Q: What is the target, and where does the binder sit on it?

A: It is a cupin domain-containing protein from Gammaproteobacteria, possibly just one domain of it. The site is made mostly of strands, bordered by loops and short helical stretches. Every structure and change in binding here is a computer prediction, not a measurement.

Q: Here is the target sequence: PLTQIFTNEAGNSSSQPLIRRNEQAEWRDPETGYIRRTVSPSNLKLPFQIVEIEFPPHSRITYETNESSRVVQQQLWVVEGKIEIQLGETSYALGQGDCLAMQLDQPVIYSNHSAQVARYILVVSNQLVPALKESL

The starting nanobody, numbered sequentially along its chain, is: QVQLQESGGGLVQAGGSLRLSCAASGTSISNNDRGWYRQAPGKERELVAGIFEYGELVYADSVKSRFTISRDNAKNTVYLQMNSLKPEDTAVYYCAAPGAFSPTSIYWGQGTQVTVSS

Computed backbone of the complex, before any changes:
């Protein structure tokens, strides 16, 4: 089977294709209730990472990236609730089922204006791309 | 388990700067997400800044443009550069890393006191 091939191929490798939900690392903000769970196995060199977020009501977070010649690519897929994403001068209102593709070449503001938790999935690229350096 | 050790706190005048460091050690470091939290007397810990494995950064609105989080993977160390400090930044600052085996676990450092006098 595929699982045995992976384990036998690596010998003493700790790499595993399966990560159980109770093994997934969580980042929590205890004051607001924000939760970021890394769904993907961390010890594999995958081309992307899957992250699940519970974004608390009446909350706003700005995501940035370090200055570099490479940018992080993301796709955000809303499973429950509503979230507003501001990319530069443009705002996108997302509801259940909506997906937004974006890159972190400038600050991205996430806002949950509602009284309910917004739950969404991020697919984050493991492979950075060169930043676009156009001034237009 | 992961062990986190903060340093760099102290007393500083308003408008001044401090740089906090957090060195991580241990055998079970499952990802490179790191954060700085702070707790003022009588308040809950609040997120100050975070840096995620693929380089995403997050800042609390109250510290945006004044604080900068960064990471040196070779030293397994995360930093918080705090500029233009205000008395309301006075708090114990904690380094944090997410837990690998529980939906509720966060690994915390011991904390370092930052006091900003006016």
């Amino acid at each position: 089977p595929l699982t045995q091939i992976f384990t036998n191929e690596a010998g003493n490798s700790s790499s595993q294709p399966l990560i159980r939900r109770n093994e997934q690392a969580e980042w929590r903000d205890p004051e607001t209730g924000y939760i970021r769970r890394t769904v993907s196995p961390s010890n594999l060199k995958l081309p992307f990472q899957i992250v699940e977020i519970e974004f608390p009501p009446h909350s706003r977070i700005t995501y940035e990236t370090n200055e570099s010649s490479r940018v992080v690519q993301q796709q955000l897929w809303v499973v429950e609730g509503k979230i507003e994403i501001q990319l530069g001068e443009t705002s996108y209102a997302l509801g259940q089922g909506d997906c937004l593709a974006m890159q972190l070449d400038q600050p991205v503001i996430y806002s949950n204006h509602s009284a309910q938790v917004a739950r969404y999935i991020l697919v984050v690229s493991n492979q950075l791309v060169p930043a676009l350096k156009e001034s237009l | 388990q992961v062990q986190l050790q903060e340093s760099g706190g102290g007393l500083v005048q308003a408008g001044g700067s401090l740089r906090l460091s957090c060195a991580a050690s241990g055998t079970s470091i499952s990802n490179n997400d790191r954060g700085w939290y702070r707790q003022a007397p009588g308040k809950e810990r609040e997120l100050v800044a975070g840096i995620f494995e693929y380089g995403e950064l997050v800042y609390a609105d109250s510290v945006k443009s004044r604080f900068t989080i960064s990471r040196d993977n070779a030293k397994n160390t995360v930093y918080l550069q705090m500029n233009s400090l205000k008395p309301e930044d006075t708090a114990v600052y904690y380094c944090a890393a997410p837990g690998a085996f529980s939906p509720t676990s966060i690994y915390w450092g011991q904390g370092t006191q930052v006091t900003v006098s006016s």

What does N31->Y + R34->D + E56->F + V58->T do to it?

A: Predicted binding is greatly reduced, and no reliable pose emerges. In CDR2, E56->F removes a salt bridge to target R36 and a hydrogen bond to target Q74, while V58->T puts a polar group where valine lies against target I61 and Y63. Either could matter, as could the CDR1 replacements. The start remains the working design.

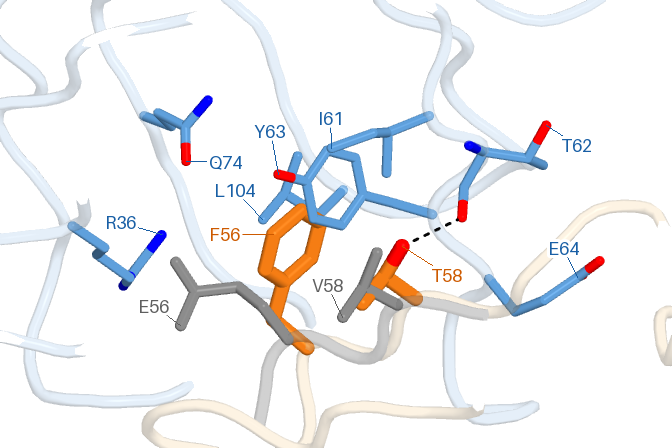
E56->F + V58->T near target R36, I61, Y63 and Q74, with old side chains gray, new ones orange and target residues blue. These views use one predicted model apiece and draw its polar contacts as dashes; only those that persist from model to model count as bonds in the text.

Q: What about R34->N + Y54->F + P98->V + G99->P?

A: Predicted affinity falls steeply. Binder Y54 originally rests on a target patch including F48, Q49 and V124, and binder P98 on target W27. Moving a proline may reshape CDR3, but the variant cannot be placed with enough certainty to tell.

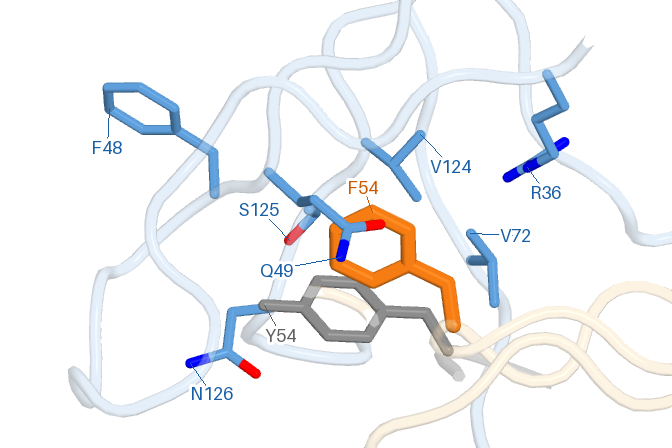
Y54->F near target F48, Q49 and V124, overlaid on the earlier pose.

Q: And L57->T alone?

A: It is predicted to be very damaging. Binder L57 pairs its backbone with target E64 and lies along target E64, T65 and N66. With the shorter, more polar threonine there is no dependable pose, suggesting that this working design relies on leucine's packing.

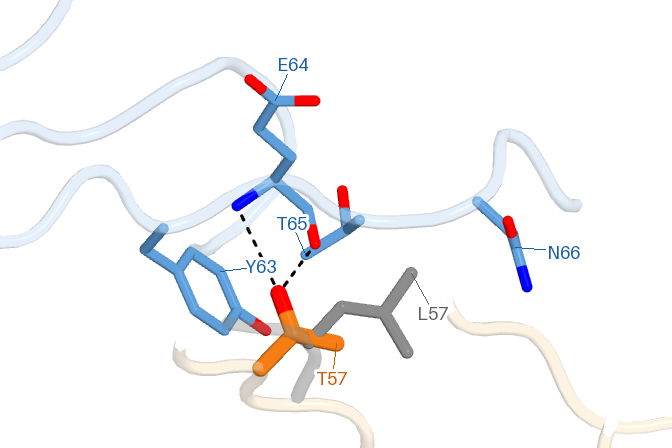
L57->T beside target E64, T65 and N66.

Q: How does E53->S + L57->T + P98->V + P103->G fare?

A: Predicted binding is sharply reduced, with no convincing complex. Binder E53 and P103 only graze the target beforehand, while P98 meets target W27. L57->T could account for the loss by itself, so little can be inferred about the others.

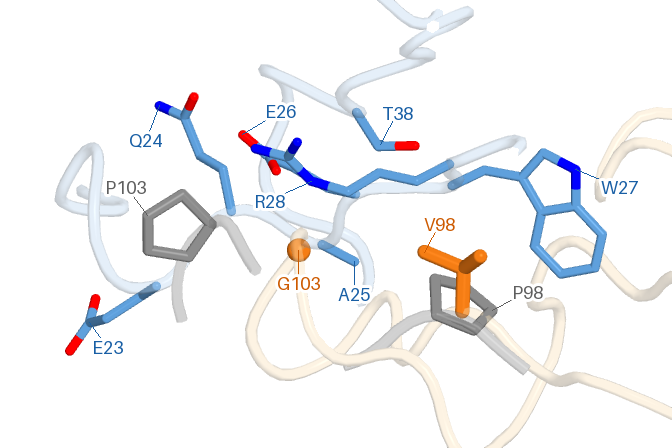
P98->V + P103->G near target E26 and W27, overlaid on the earlier pose.

Q: What does F101->N do?

A: Predicted affinity rises, and this variant becomes the working design. In CDR3, F101 has no stable target contact, whereas asparagine brushes target N22 and E23. Binder Y54 also gains a backbone hydrogen bond to target N126. A small amide plausibly suits this polar edge better than an unused hydrophobic ring.

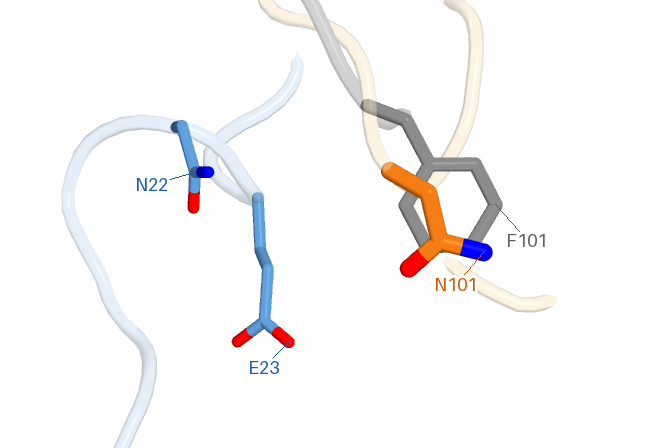
F101->N beside target N22 and E23.

Q: What about S30->F + E53->T + A97->M + N101->Q?

A: The set is predicted to be very harmful, leaving the pose uncertain. In the working design, the backbone of S30 hydrogen-bonds to target S42, and binder E53 to target Q49. Threonine may fall short of that glutamine, and the larger side chains elsewhere may crowd the loops.

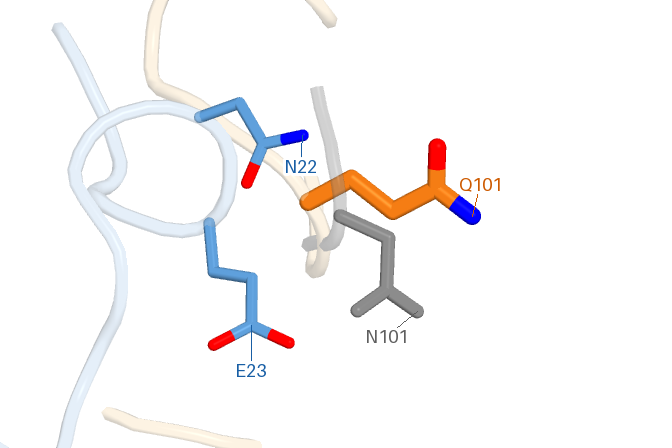
N101->Q near target N22 and E23, overlaid on the earlier pose.

Q: And Y54->F by itself?

A: Predicted binding is essentially unchanged. Removing the hydroxyl costs a hydrogen bond to the backbone of target L46, but the ring keeps its packing and adds target P47, while binder N31 gains a hydrogen bond to target S42. The hydroxyl therefore seems dispensable. The working design keeps tyrosine.

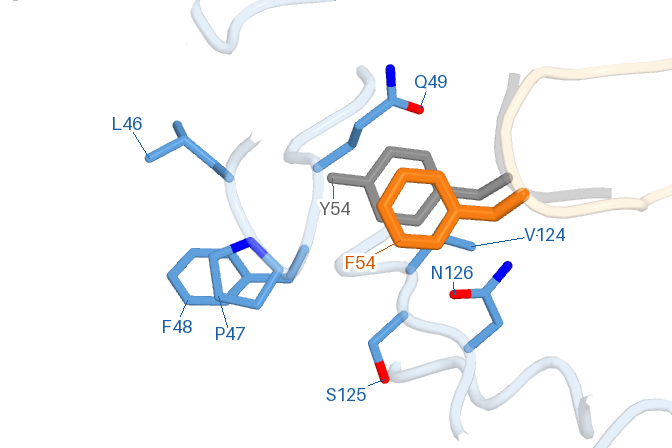
Y54->F among target L46, P47, F48, Q49, V124 and N126.

Q: What comes of D33->S + E53->F + G55->K + S102->N?

A: Predicted affinity falls a long way, and no trustworthy pose remains. Phenylalanine cannot reproduce the hydrogen bond from binder E53 to target Q49. Binder G55 bonds through its backbone to target T65, perhaps in a geometry that lysine resists. The other two positions have little contact to lose.

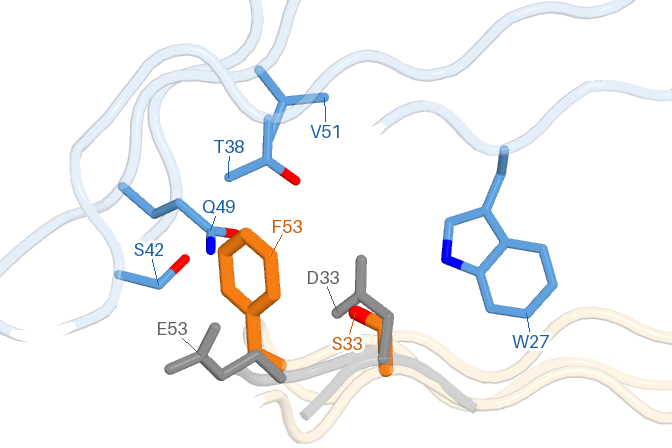
D33->S + E53->F near target W27, T38 and Q49, overlaid on the earlier pose.

Q: How about D33->V + Y54->D + G55->K + L57->I?

A: This is predicted to be severely damaging, with no clear placement on the target. Binder Y54 trades its broadly packed ring for a small charge, while G55 and L57, whose backbones bond to target T65 and E64, both change shape. Disruption of CDR2 is a likely explanation.

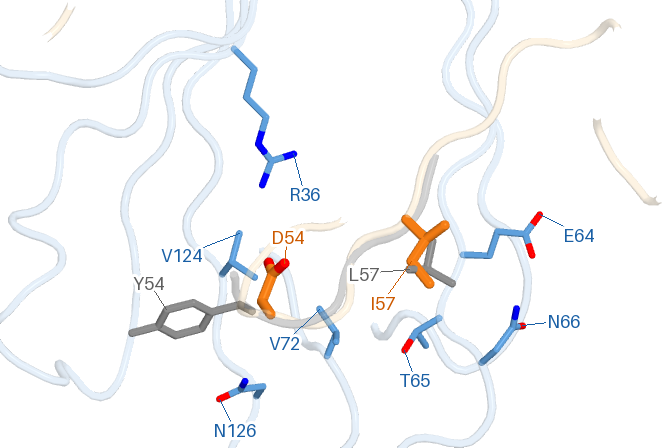
Y54->D + L57->I near target E64, T65, V124 and N126, overlaid on the earlier pose.

Q: What does F52->V do?

A: Predicted binding is greatly reduced. Binder F52 lies against target W27 and R36, whose flat indole and guanidinium groups are good partners for an aromatic ring. Valine probably cannot span them, and the model finds no reliable pose.

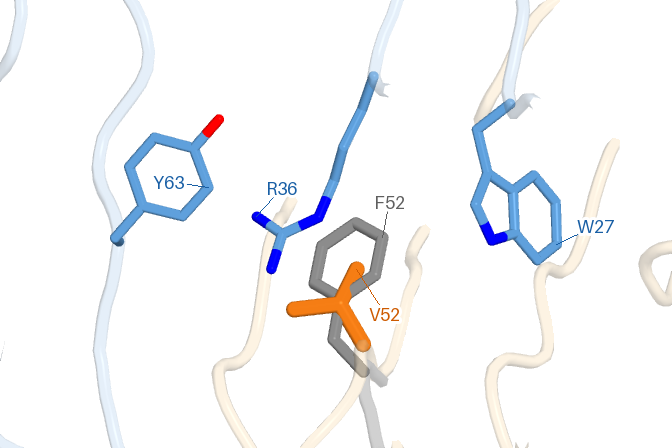
F52->V near target W27, R36 and Y63, overlaid on the earlier pose.

Q: And E53->Y?

A: Predicted affinity falls sharply, and the pose becomes doubtful. Binder E53 hydrogen-bonds to target Q49. Tyrosine can form hydrogen bonds too, but its bulky, rigid ring may not fit where glutamate does.

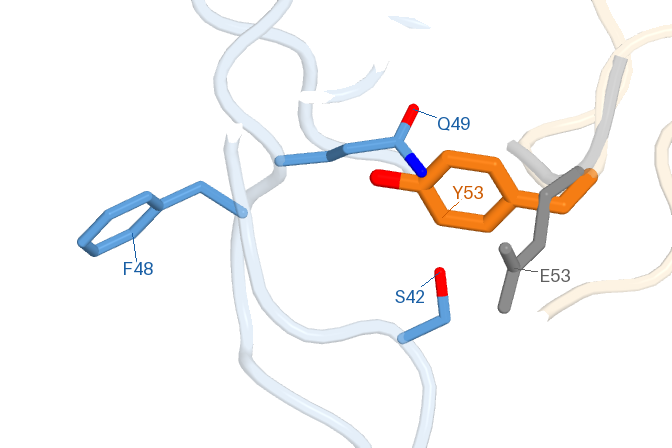
E53->Y near target S42, F48 and Q49, overlaid on the earlier pose.

Q: What happens with F52->Q + E56->H + A97->V + T104->W?

A: The combination is predicted to be highly harmful and yields no credible complex. It removes both the binder's F52 ring and the E56 salt bridge to target R36. Given F52->V, the missing ring is a reasonable suspect, though it is not isolated here.

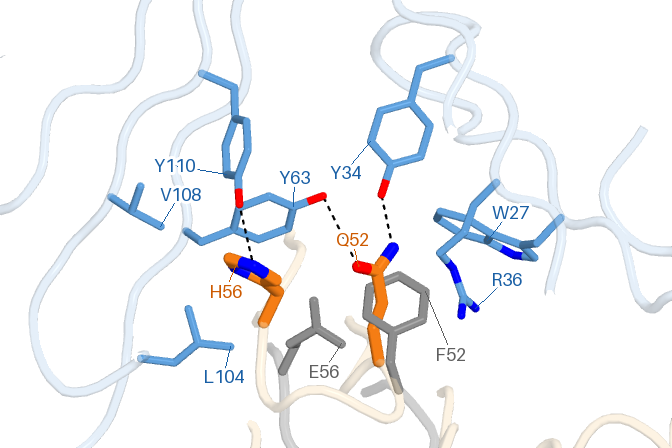
F52->Q + E56->H near target W27, R36, Y63 and L104.

Q: And R34->Q + Y54->R + G55->S + S105->K?

A: Predicted binding is much reduced, with no settled pose. Binder R34 and S105 only skim the target, so suspicion falls on CDR2, where a flexible cation replaces the ring against target V124 and the glycine bonded to target T65 gains a side chain.

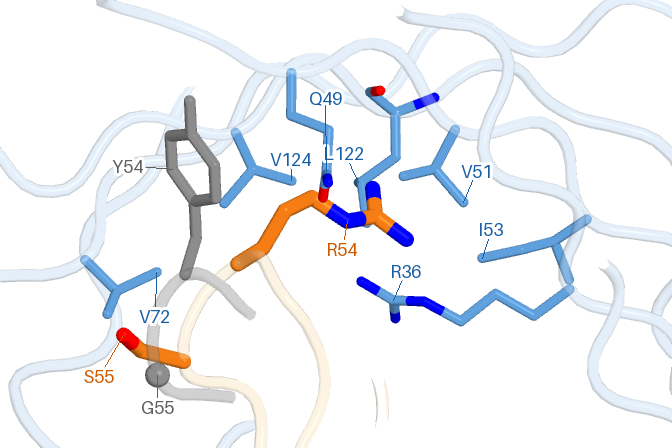
Y54->R + G55->S near target R36, Q49 and V124, overlaid on the earlier pose.

Q: What about N31->T + D33->F + E56->I + P103->G?

A: Predicted binding is improved, and all four replacements enter the working design. Binder F33 rests against target W27, which aspartate only grazes. Position 56 gives up its salt bridge to target R36 and hydrogen bond to target Q74, and isoleucine nestles among target Y63, V72 and L104.

Binder T31 loses asparagine's hydrogen bond to target T38, and binder G103 makes only slight contact. Elsewhere, binder Y37 shifts its hydrogen bond from target R28 to D29, and binder F52 leaves target W27. Hydrophobic packing may outweigh these losses, but no single replacement can take the credit.

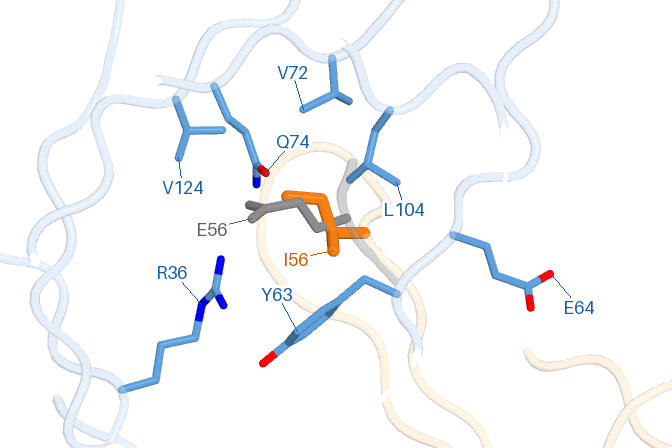
E56->I among target R36, Y63, V72, Q74 and L104.

Q: How does Y54->F + L57->T + T104->S + I106->L fare?

A: It is predicted to be advantageous and becomes the working design. Binder L106 reaches target P30 as well as W27, binder F54 keeps most of the ring's contacts, and S104 has no stable partner. Binder N32 gains a hydrogen bond to the backbone of target A25, and binder L47 and F52 take over from Y37 and P98 in packing against target W27.

Binder T57 keeps the backbone pairing with target E64 but loses leucine's packing. Since L57->T alone is predicted to be very damaging in the starting design, its effect seems to depend on the surrounding sequence. The contacts do not show why.

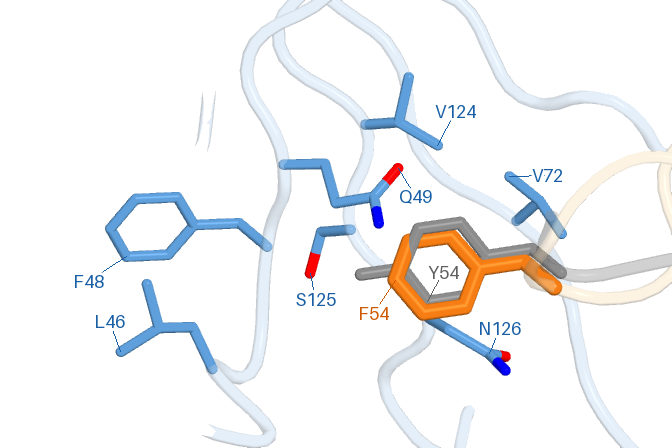
Y54->F beside target Q49, V124 and N126.

Q: What does N32->L + F54->L + G55->L + G103->A do?

A: Predicted affinity falls steeply, although a pose is still found. Binder L32 meets target E26 and R36 but loses asparagine's hydrogen bonds to target A25 and T38. Binder L54 shifts from target Q49 and V124 toward V72 and Q127. The backbone bonds from binder G55 to target T65 and N66, and from binder G103 to target E26, disappear. The new packing apparently cannot repay the lost hydrogen bonds.

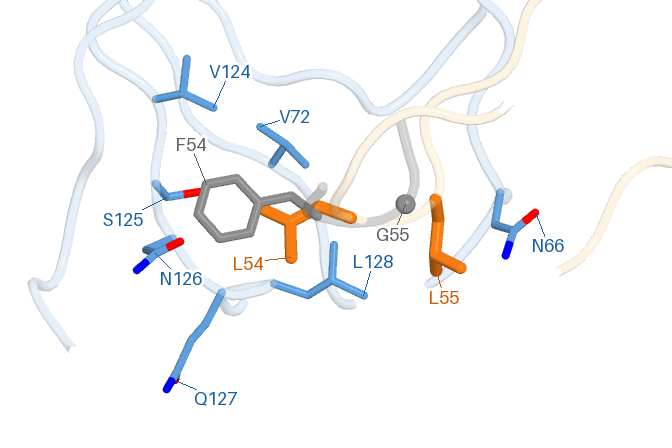
F54->L + G55->L near target N66, V72, N126 and Q127.

Q: And F33->W + F52->E + I56->Y + Y59->K?

A: Predicted binding is strongly reduced, leaving no reliable pose. A charge replaces binder F52 amid target W27, R36 and Y63, and the binder's Y59 ring no longer lies against target E64. Larger side chains at binder positions 33 and 56 may also overfill their spaces.

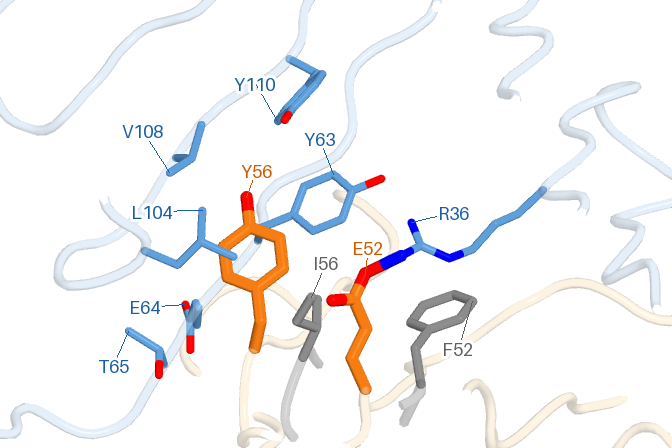
F52->E + I56->Y near target R36, Y63 and L104.

Q: Which design comes out best overall?

A: It carries N31->T + D33->F + Y54->F + E56->I + L57->T + F101->N + P103->G + T104->S + I106->L, and its predicted binding is greatly improved over the start, with a confidently modelled interface.

Its sequence is: QVQLQESGGGLVQAGGSLRLSCAASGTSISTNFRGWYRQAPGKERELVAGIFEFGITVYADSVKSRFTISRDNAKNTVYLQMNSLKPEDTAVYYCAAPGANSGSSLYWGQGTQVTVSS

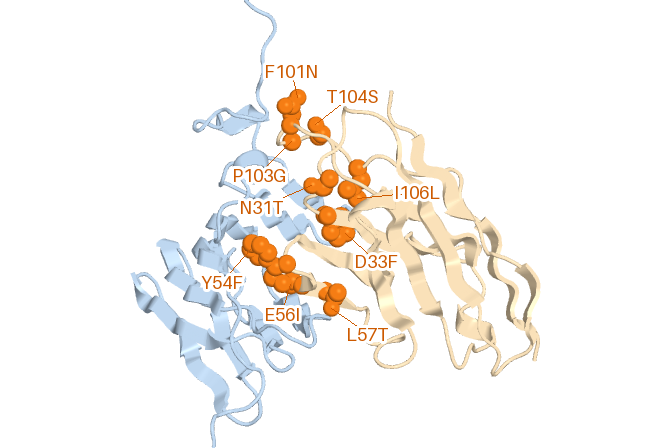
The whole final complex, with the target pale blue, the binder pale orange and side chains that differ from the start as orange spheres.

Q: So what does this target want from a binder?

A: The predictions favor hydrophobic cover for target W27, supplied by binder F33, L47, F52 and L106. In CDR2 they favor aromatic rings at 52 and 54, glutamate at 53 facing target Q49, and glycine at 55, with the backbone at 55 and 57 bonded along target E64 to N66. Aliphatic residues at binder 56 and 58 flank target Y63.

Polar contacts complete the modelled interface: binder N32 with target A25 and T38, binder Y37 with target W27 and D29, and binder D61 with target R60. Small or polar residues at binder 101 to 103 suit the edge around target N22.

The predictions argue most directly against valine at binder 52 and tyrosine at 53, and threonine at 57 appears acceptable only in some backgrounds. Charges at 52 or 54 and any side chain at 55 also look worth avoiding, though that evidence comes only from combined replacements.